# Nanobody design against a DUF5615 domain-containing protein from the Patescibacteria group

Target sequence: MAPKRRRYRFKLLLDENFPSRKKLVRLNNRYDVKHITEDVGLSGISDAKVCAYAKKEQRILVTFNVKHFRNQHFITSSFGIIGVSTNFTNDQIDKKLSSFLSKKTPNILRRRYHYIRSD

Starting nanobody, numbered sequentially along the chain: QVQLVESGGGLAQAGGSLRLSCAASGRLSDILNMAWFRQPPGKEREFVAAGSLRRDRTYYADSVKGRFTISRDNAKNTVYLQMNSLKPEDTAVYYCAALSSSSYRYSDEVDYWGQGTQVTVSS

A model of the two together, with the target as the first chain:
Amino acid sequence: MAPKRRRYRFKLLLDENFPSRKKLVRLNNRYDVKHITEDVGLSGISDAKVCAYAKKEQRILVTFNVKHFRNQHFITSSFGIIGVSTNFTNDQIDKKLSSFLSKKTPNILRRRYHYIRSD
Amino acid sequence: QVQLVESGGGLAQAGGSLRLSCAASGRLSDILNMAWFRQPPGKEREFVAAGSLRRDRTYYADSVKGRFTISRDNAKNTVYLQMNSLKPEDTAVYYCAALSSSSYRYSDEVDYWGQGTQVTVSS
Repeated sequence: MAPKRRRYRFKLLLDENFPSRKKLVRLNNRYDVKHITEDVGLSGISDAKVCAYAKKEQRILVTFNVKHFRNQHFITSSFGIIGVSTNFTNDQIDKKLSSFLSKKTPNILRRRYHYIRSD
Repeated sequence: QVQLVESGGGLAQAGGSLRLSCAASGRLSDILNMAWFRQPPGKEREFVAAGSLRRDRTYYADSVKGRFTISRDNAKNTVYLQMNSLKPEDTAVYYCAALSSSSYRYSDEVDYWGQGTQVTVSS
């Protein structure tokens, strides 16, 4: 009988405009990561539907859309949201997200909004 | 605040081509997608094409796939719609749209609109 797959501490959903999980190698190796377009096959859907999908799948939404998703309505209709500054390279995003998550538990991130910015 | 200015509309024969331009200015840092919508006579505004500003990904309404191409020139902050193999059904006012989200299929989710440019295709 094959051994059980290791449980990941976080399940993440990368928003449509976020880099592919293949560009975020550290993150993809450490956590259960899906990209809404490349892995789920959804494109151009509404913010409400993105949040509903993330909540249904128990995934923390990771996004550049800080303008809309910091709204309390979206935060409570999701499983938790991490906003990321558009000023980072893919490698910086990979390092900063992985470092941030290594210091957190799922309960701290559920139903909350966190923003990752440059110092 | 973002300003969008369309140009390139006009008259075309069926089977012909037109190229629309949308020059964007203002506070663009939060814009993630640009899109084109159109409003045919007597109908509601409908999605035509979208392009991500951070990824090389484009999306098209089924009615225009293979005929229309969205592209951009980042140096000029300008988005284009190359319209080939035009049909009378393509007659509409074409609008440039800017979004801080990926909800580019929904006109009520658009953050900024241009004023529109008329495209008329005769048989």

All structures and binding effects here are predicted by computation rather than measured in experiments.

## The loops around the target's Glu16 and Asn17

Step 1 mutates the nanobody's leucine 32 to isoleucine and serine 102 to arginine, and computed binding drops sharply. Leu32, in CDR1, rests against the target's Asn17, Phe64 and Asn65, while Ser102, in CDR3, lies against its Glu16. The mutant cannot be placed reliably. Arginine may be too large here, or isoleucine's branching may fit poorly.

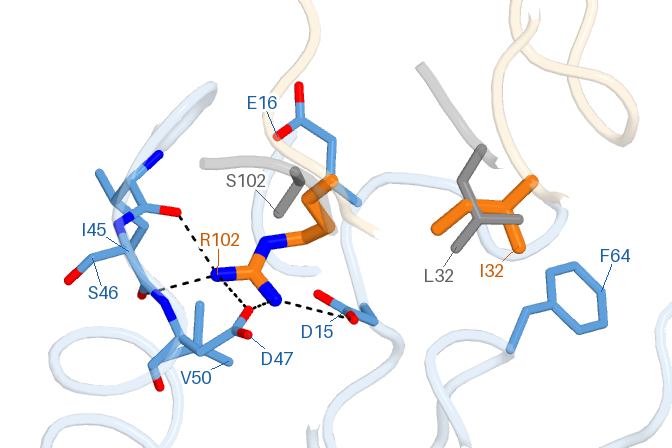
Leucine 32 to isoleucine and serine 102 to arginine near the target's Glu16, Asp47 and Phe64, with old side chains gray, new ones orange and target residues blue. Only one of the repeated predictions is pictured each time, with dashes for its possible hydrogen bonds; a bond that most other predictions lack is treated as absent in the text.

Step 2 changes serine 100 to lysine and serine 102 to threonine, which is predicted to weaken binding greatly. Ser100 touches the target's Lys67 and hydrogen-bonds through its backbone to Asn65. No dependable pose emerges, but a lysine beside the target's Lys67 could be repelled, and position 102 may lack room for even an extra methyl group.

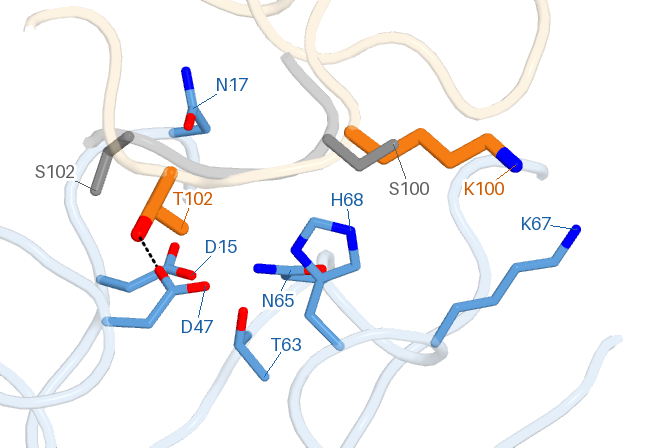
Serine 100 to lysine and serine 102 to threonine, with the target's Asn17, Asn65 and Lys67.

In step 3, asparagine 33 to tyrosine and tyrosine 59 to arginine send computed binding far down. Asn33 hydrogen-bonds to the target's Asn17, and Tyr59, in CDR2, leans on its Ser43. The new pose is uncertain, though a bulky ring seems unlikely to reproduce asparagine's short polar contact. The starting design remains the current lead.

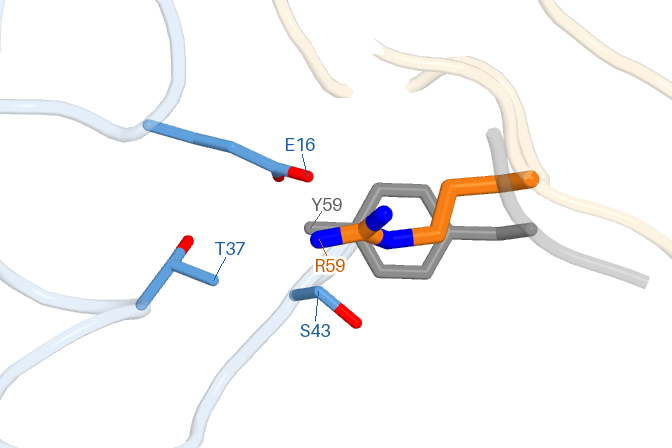
Tyrosine 59 to arginine, with the target's Glu16, Thr37 and Ser43.

## CDR2 and CDR3 along the target's backbone

Step 4 mutates arginine 55 to asparagine and arginine 105 to leucine, and computed binding goes up. Arg55 bonds to the target's Glu16 backbone and His35 and forms a salt bridge with Glu38. Asn55 gives up the latter two but hydrogen-bonds to the backbone of Glu16, Asn17 and Phe18, a job that suits a short amide.

In CDR3, Leu105 loses arginine's bonds to the target's Ser43, still packs against Gly44, and adds a backbone-to-backbone hydrogen bond with it. Either mutation could drive the gain, and both enter the current lead.

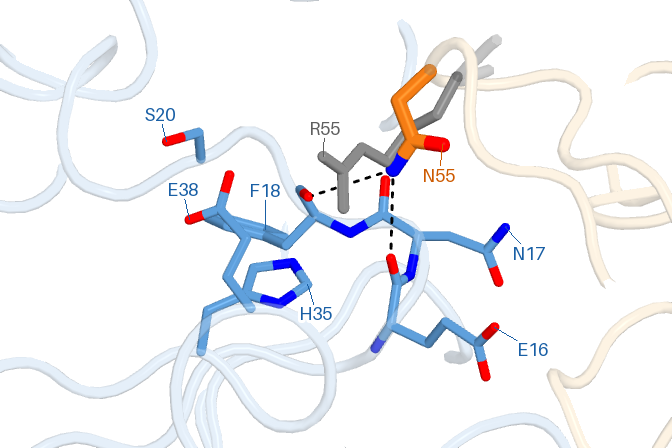
Arginine 55 to asparagine, with the target's Glu16, Asn17, Phe18, His35 and Glu38.

Step 5, serine 101 to threonine with tyrosine 104 to lysine, is predicted to weaken binding severely. Ser101 only grazes the target, whereas Tyr104 packs against the target's Glu16, Ser43 and Gly44 and hydrogen-bonds to Glu16 and the Gly44 backbone. Without a reliable mutant pose the cause is uncertain, but losing this well-connected ring is the likelier one.

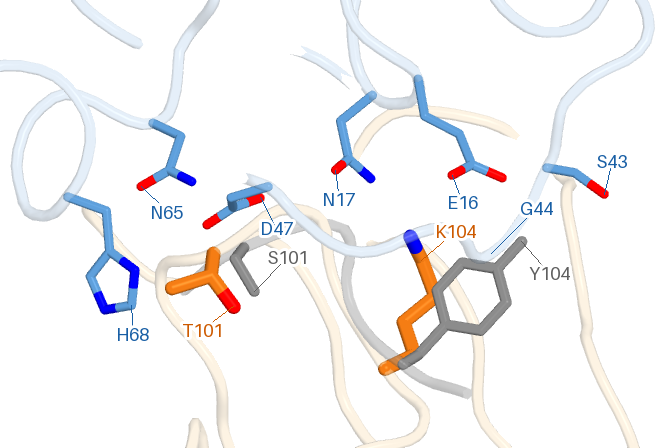
Serine 101 to threonine and tyrosine 104 to lysine, with the target's Glu16, Ser43, Gly44 and Asn65.

Step 6 changes arginine 54 to threonine and tyrosine 106 to glutamate, and the pair is predicted to strengthen binding. Arg54 lies across the target's Asn17, Phe64 and Thr86. Thr54 keeps the Phe64 contact and hydrogen-bonds to the Asn17 backbone, plausibly because it offers both a methyl and a hydroxyl. Glu106 loses tyrosine's packing on the target's Ile45 and Ser46 and gains nothing steady, so the contacts show no benefit from it. Both mutations carry forward.

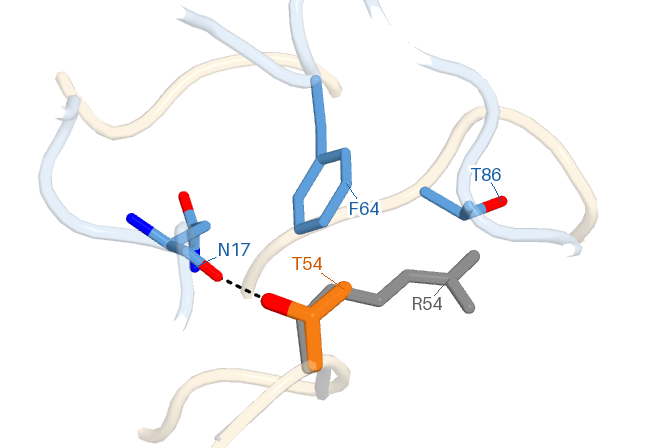
Arginine 54 to threonine, with the target's Asn17, Phe64 and Thr86.

Computed binding falls steeply in step 7, which mutates asparagine 55 to leucine and serine 103 to isoleucine. Asn55 bonds to the target's backbone at residues 16 to 18, and Ser103 to its Asp47 side chain and the backbone of Ile45 and Asp47. The mutant's placement is unreliable, but neither hydrocarbon side chain can make such bonds.

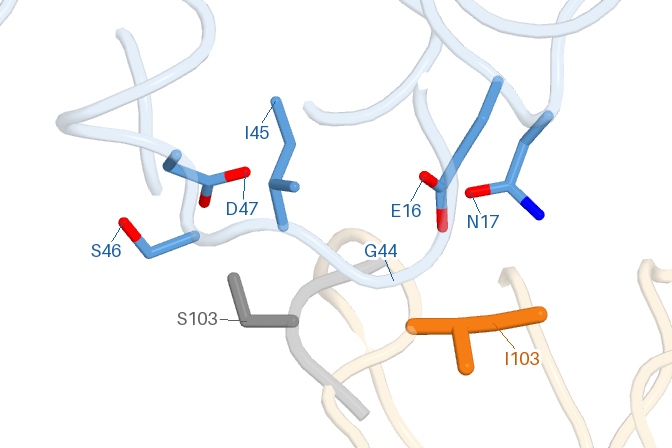
Serine 103 to isoleucine, with the target's Gly44, Ile45, Ser46 and Asp47.

Step 8 changes threonine 54 to isoleucine and asparagine 55 back to arginine, and computed binding goes down. Ile54 touches the target's Phe64 and Thr86 but loses the Asn17 backbone bond. Arg55 regains the target's His35 and Glu38, yet keeps only Phe18 among asparagine's backbone partners. The salt bridge apparently does not repay the backbone bonds lost at the two positions.

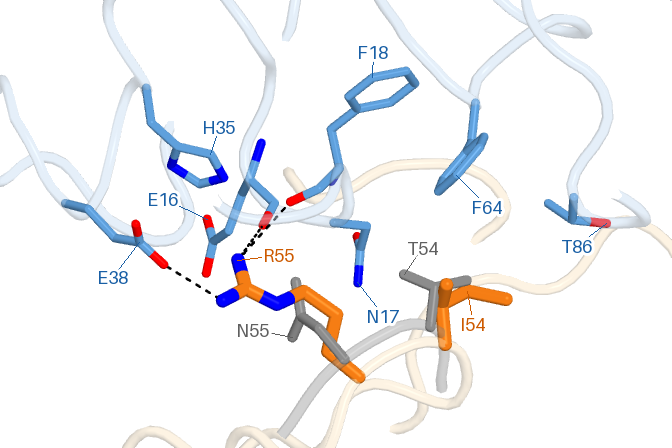
Threonine 54 to isoleucine and asparagine 55 to arginine, with the target's Asn17, Phe18, His35, Glu38 and Phe64.

Step 9 mutates threonine 54 to arginine and leucine 105 to arginine, with a large predicted loss of binding. Arg54 bonds to the target's Thr86 backbone instead of Asn17, and Arg105 to Ser43 instead of Gly44. The nanobody's Ser103 and Tyr104 also lose hydrogen bonds, suggesting that CDR3 sits less well.

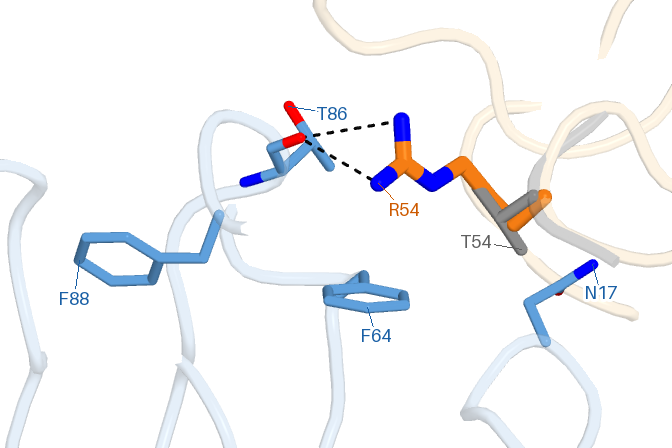
Threonine 54 to arginine, with the target's Asn17, Phe64, Thr86 and Phe88.

In step 10, aspartate 30 to glutamate and leucine 105 to histidine lower computed binding. The longer Glu30, in CDR1, rests on the target's Lys67, which aspartate only brushes. His105 still packs against the target's Gly44 but lacks the backbone bond, and the nanobody's Ser103 lets go of the target's Asp47. These CDR3 losses probably outweigh the added contacts.

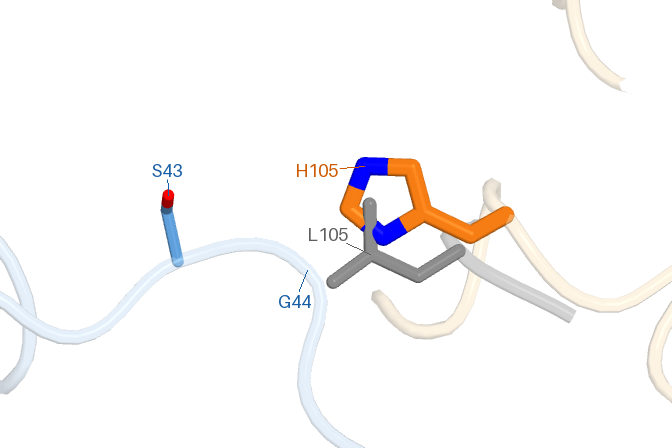
Leucine 105 to histidine, with the target's Ser43 and Gly44.

Step 11 pairs threonine 54 to valine with leucine 105 to phenylalanine and is predicted to weaken binding markedly. Valine has threonine's shape without its hydroxyl, so it touches the target's Asn17 and Phe64 but loses the hydrogen bond. The neighboring Asn55 also drops two of its backbone bonds. Phe105 packs against the target's Gly44 without bonding to it, so packing alone seems insufficient for this pair.

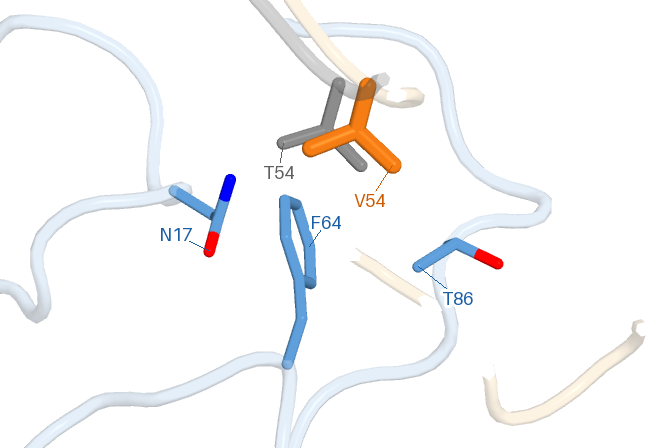
Threonine 54 to valine, with the target's Asn17, Phe64 and Thr86.

## The flanks of CDR3

Step 12 mutates aspartate 108 to serine and glutamate 109 to alanine, and computed binding rises. Neither position touches the target steadily before or after, and the nanobody's Ser100 even loses a bond to the target's His68, so contacts do not explain the gain. Glu109 lies near the target's Asp47 in the starting design, and removing negative charge might ease repulsion. The current lead takes both mutations.

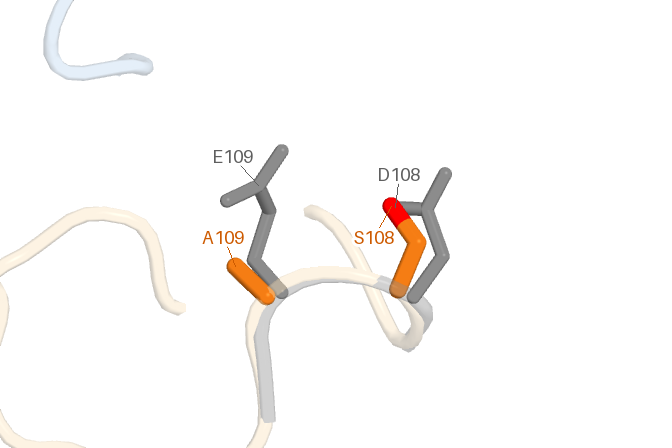
Aspartate 108 to serine and glutamate 109 to alanine, with no target residue close enough to draw.

With serine 100 to glutamine and leucine 105 to serine, step 13 brings a steep fall in computed binding. Gln100 reaches further than serine, packing against the target's Lys67 and His68 and bonding to the latter. Ser105 still hydrogen-bonds to the target's Gly44 backbone but loses leucine's packing, and the adjacent Tyr104 loses its backbone-to-backbone bond there. Leucine may help hold this stretch of loop in place.

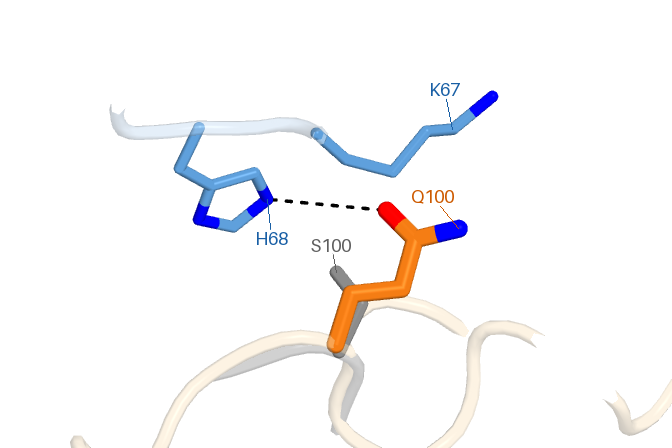
Serine 100 to glutamine, with the target's Lys67 and His68.

## The target's Asn17 and Gly44 loops

Step 14 changes leucine 32 to arginine and asparagine 55 to proline, which is predicted to weaken binding greatly. Arg32 only skims the target, giving up leucine's packing on Phe64 and Asn65 and its backbone bond to Asn17. Pro55 rests on the target's Asn17 and Phe18 but cannot donate hydrogen bonds. The nanobody's Ser52 and Thr54 lose their Asn17 bonds too, so much of this network comes apart.

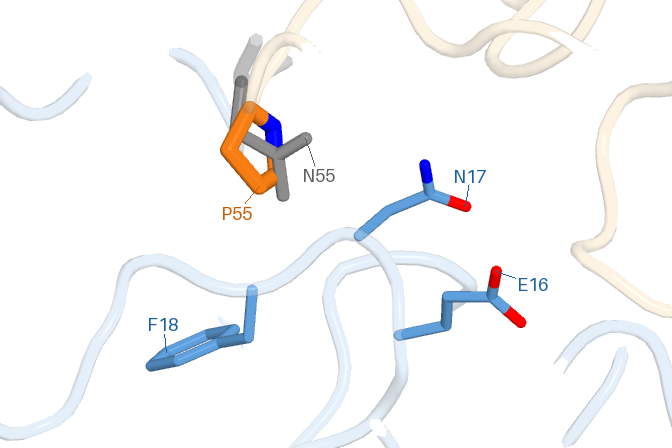
Asparagine 55 to proline, with the target's Glu16, Asn17 and Phe18.

Step 15 mutates asparagine 33 to phenylalanine and threonine 54 to isoleucine, and computed binding goes down sharply. Phe33 packs against the target's Glu16 and Asn17, and Ile54 against its Asn17, Phe64 and Thr86. Both lose their hydrogen bonds to Asn17, while the nanobody's Asn55 loses two backbone bonds. Nonpolar bulk appears to be a poor substitute around this polar loop.

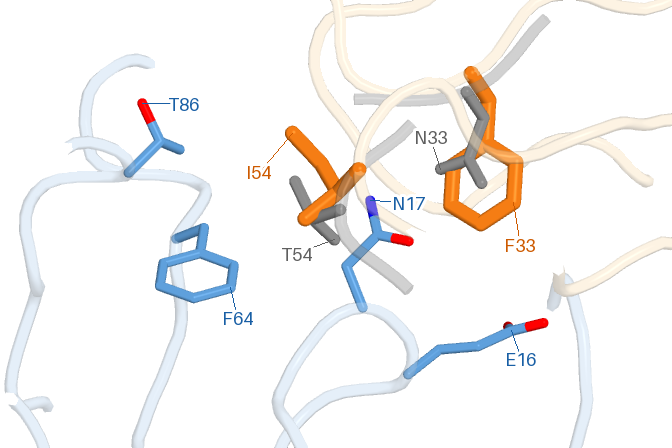
Asparagine 33 to phenylalanine and threonine 54 to isoleucine, with the target's Glu16, Asn17, Phe64 and Thr86.

In step 16, asparagine 55 to serine and leucine 105 to arginine are predicted to weaken binding. Ser55 makes no lasting contact, perhaps being too short to bridge the target's backbone as asparagine does. Arg105 again trades the target's Gly44 for Ser43, and the nanobody's Tyr104 loses its backbone-to-backbone bond with Gly44.

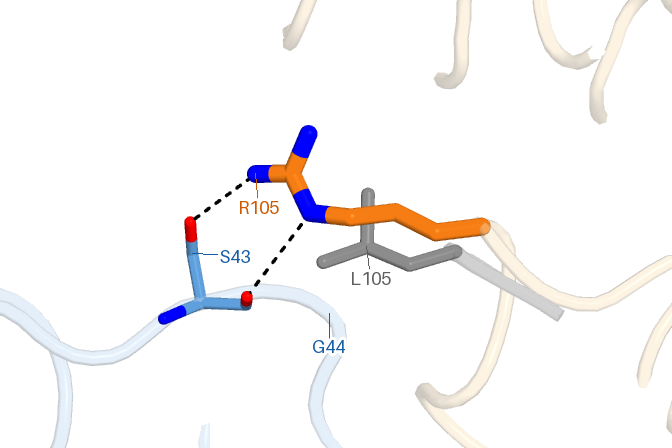
Leucine 105 to arginine, with the target's Ser43 and Gly44.

## The whole interface

The best design comes from step 12. It carries Thr54, Asn55, Leu105, Glu106, Ser108 and Ala109, has a confidently modelled interface, and is predicted to bind far more strongly than the starting nanobody.

Final sequence: QVQLVESGGGLAQAGGSLRLSCAASGRLSDILNMAWFRQPPGKEREFVAAGSLTNDRTYYADSVKGRFTISRDNAKNTVYLQMNSLKPEDTAVYYCAALSSSSYLESSAVDYWGQGTQVTVSS

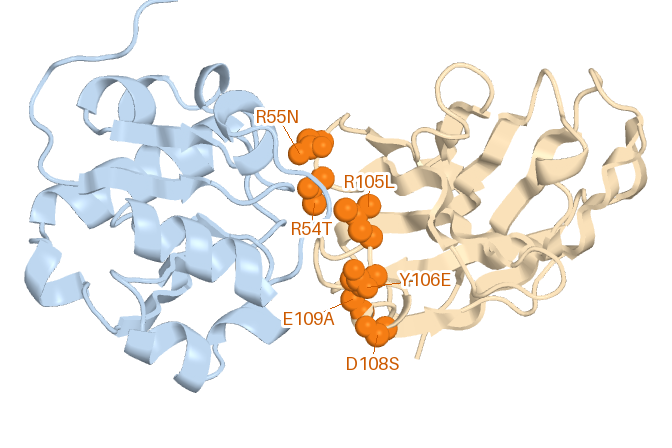
The final complex, with the target pale blue, the nanobody pale orange and side chains that differ from the start as orange spheres.

Because the mutations come in pairs, preferences at single positions are inferences. Around the target's residues 16 to 18, the predictions favor short hydrogen-bonding side chains: the nanobody's Asn33, Ser52, Thr54 and Asn55. Leu32 and Thr54 supply modest packing against the target's Phe64.

Along the target's residues 43 to 47, the predictions favor a small hydroxyl at nanobody position 103, a tyrosine at 104 that also reaches the target's Glu16, and a leucine at 105 lying against Gly44. They also favor keeping serines at 100 and 102 and removing the acidic pair at 108 and 109.

They argue against arginine at 54, 55 or 105, aromatic rings at 33 or 105, and nonpolar replacements at 54, 55 or 103. Extra packing or a salt bridge is not expected to help when it costs hydrogen bonds to the target's backbone.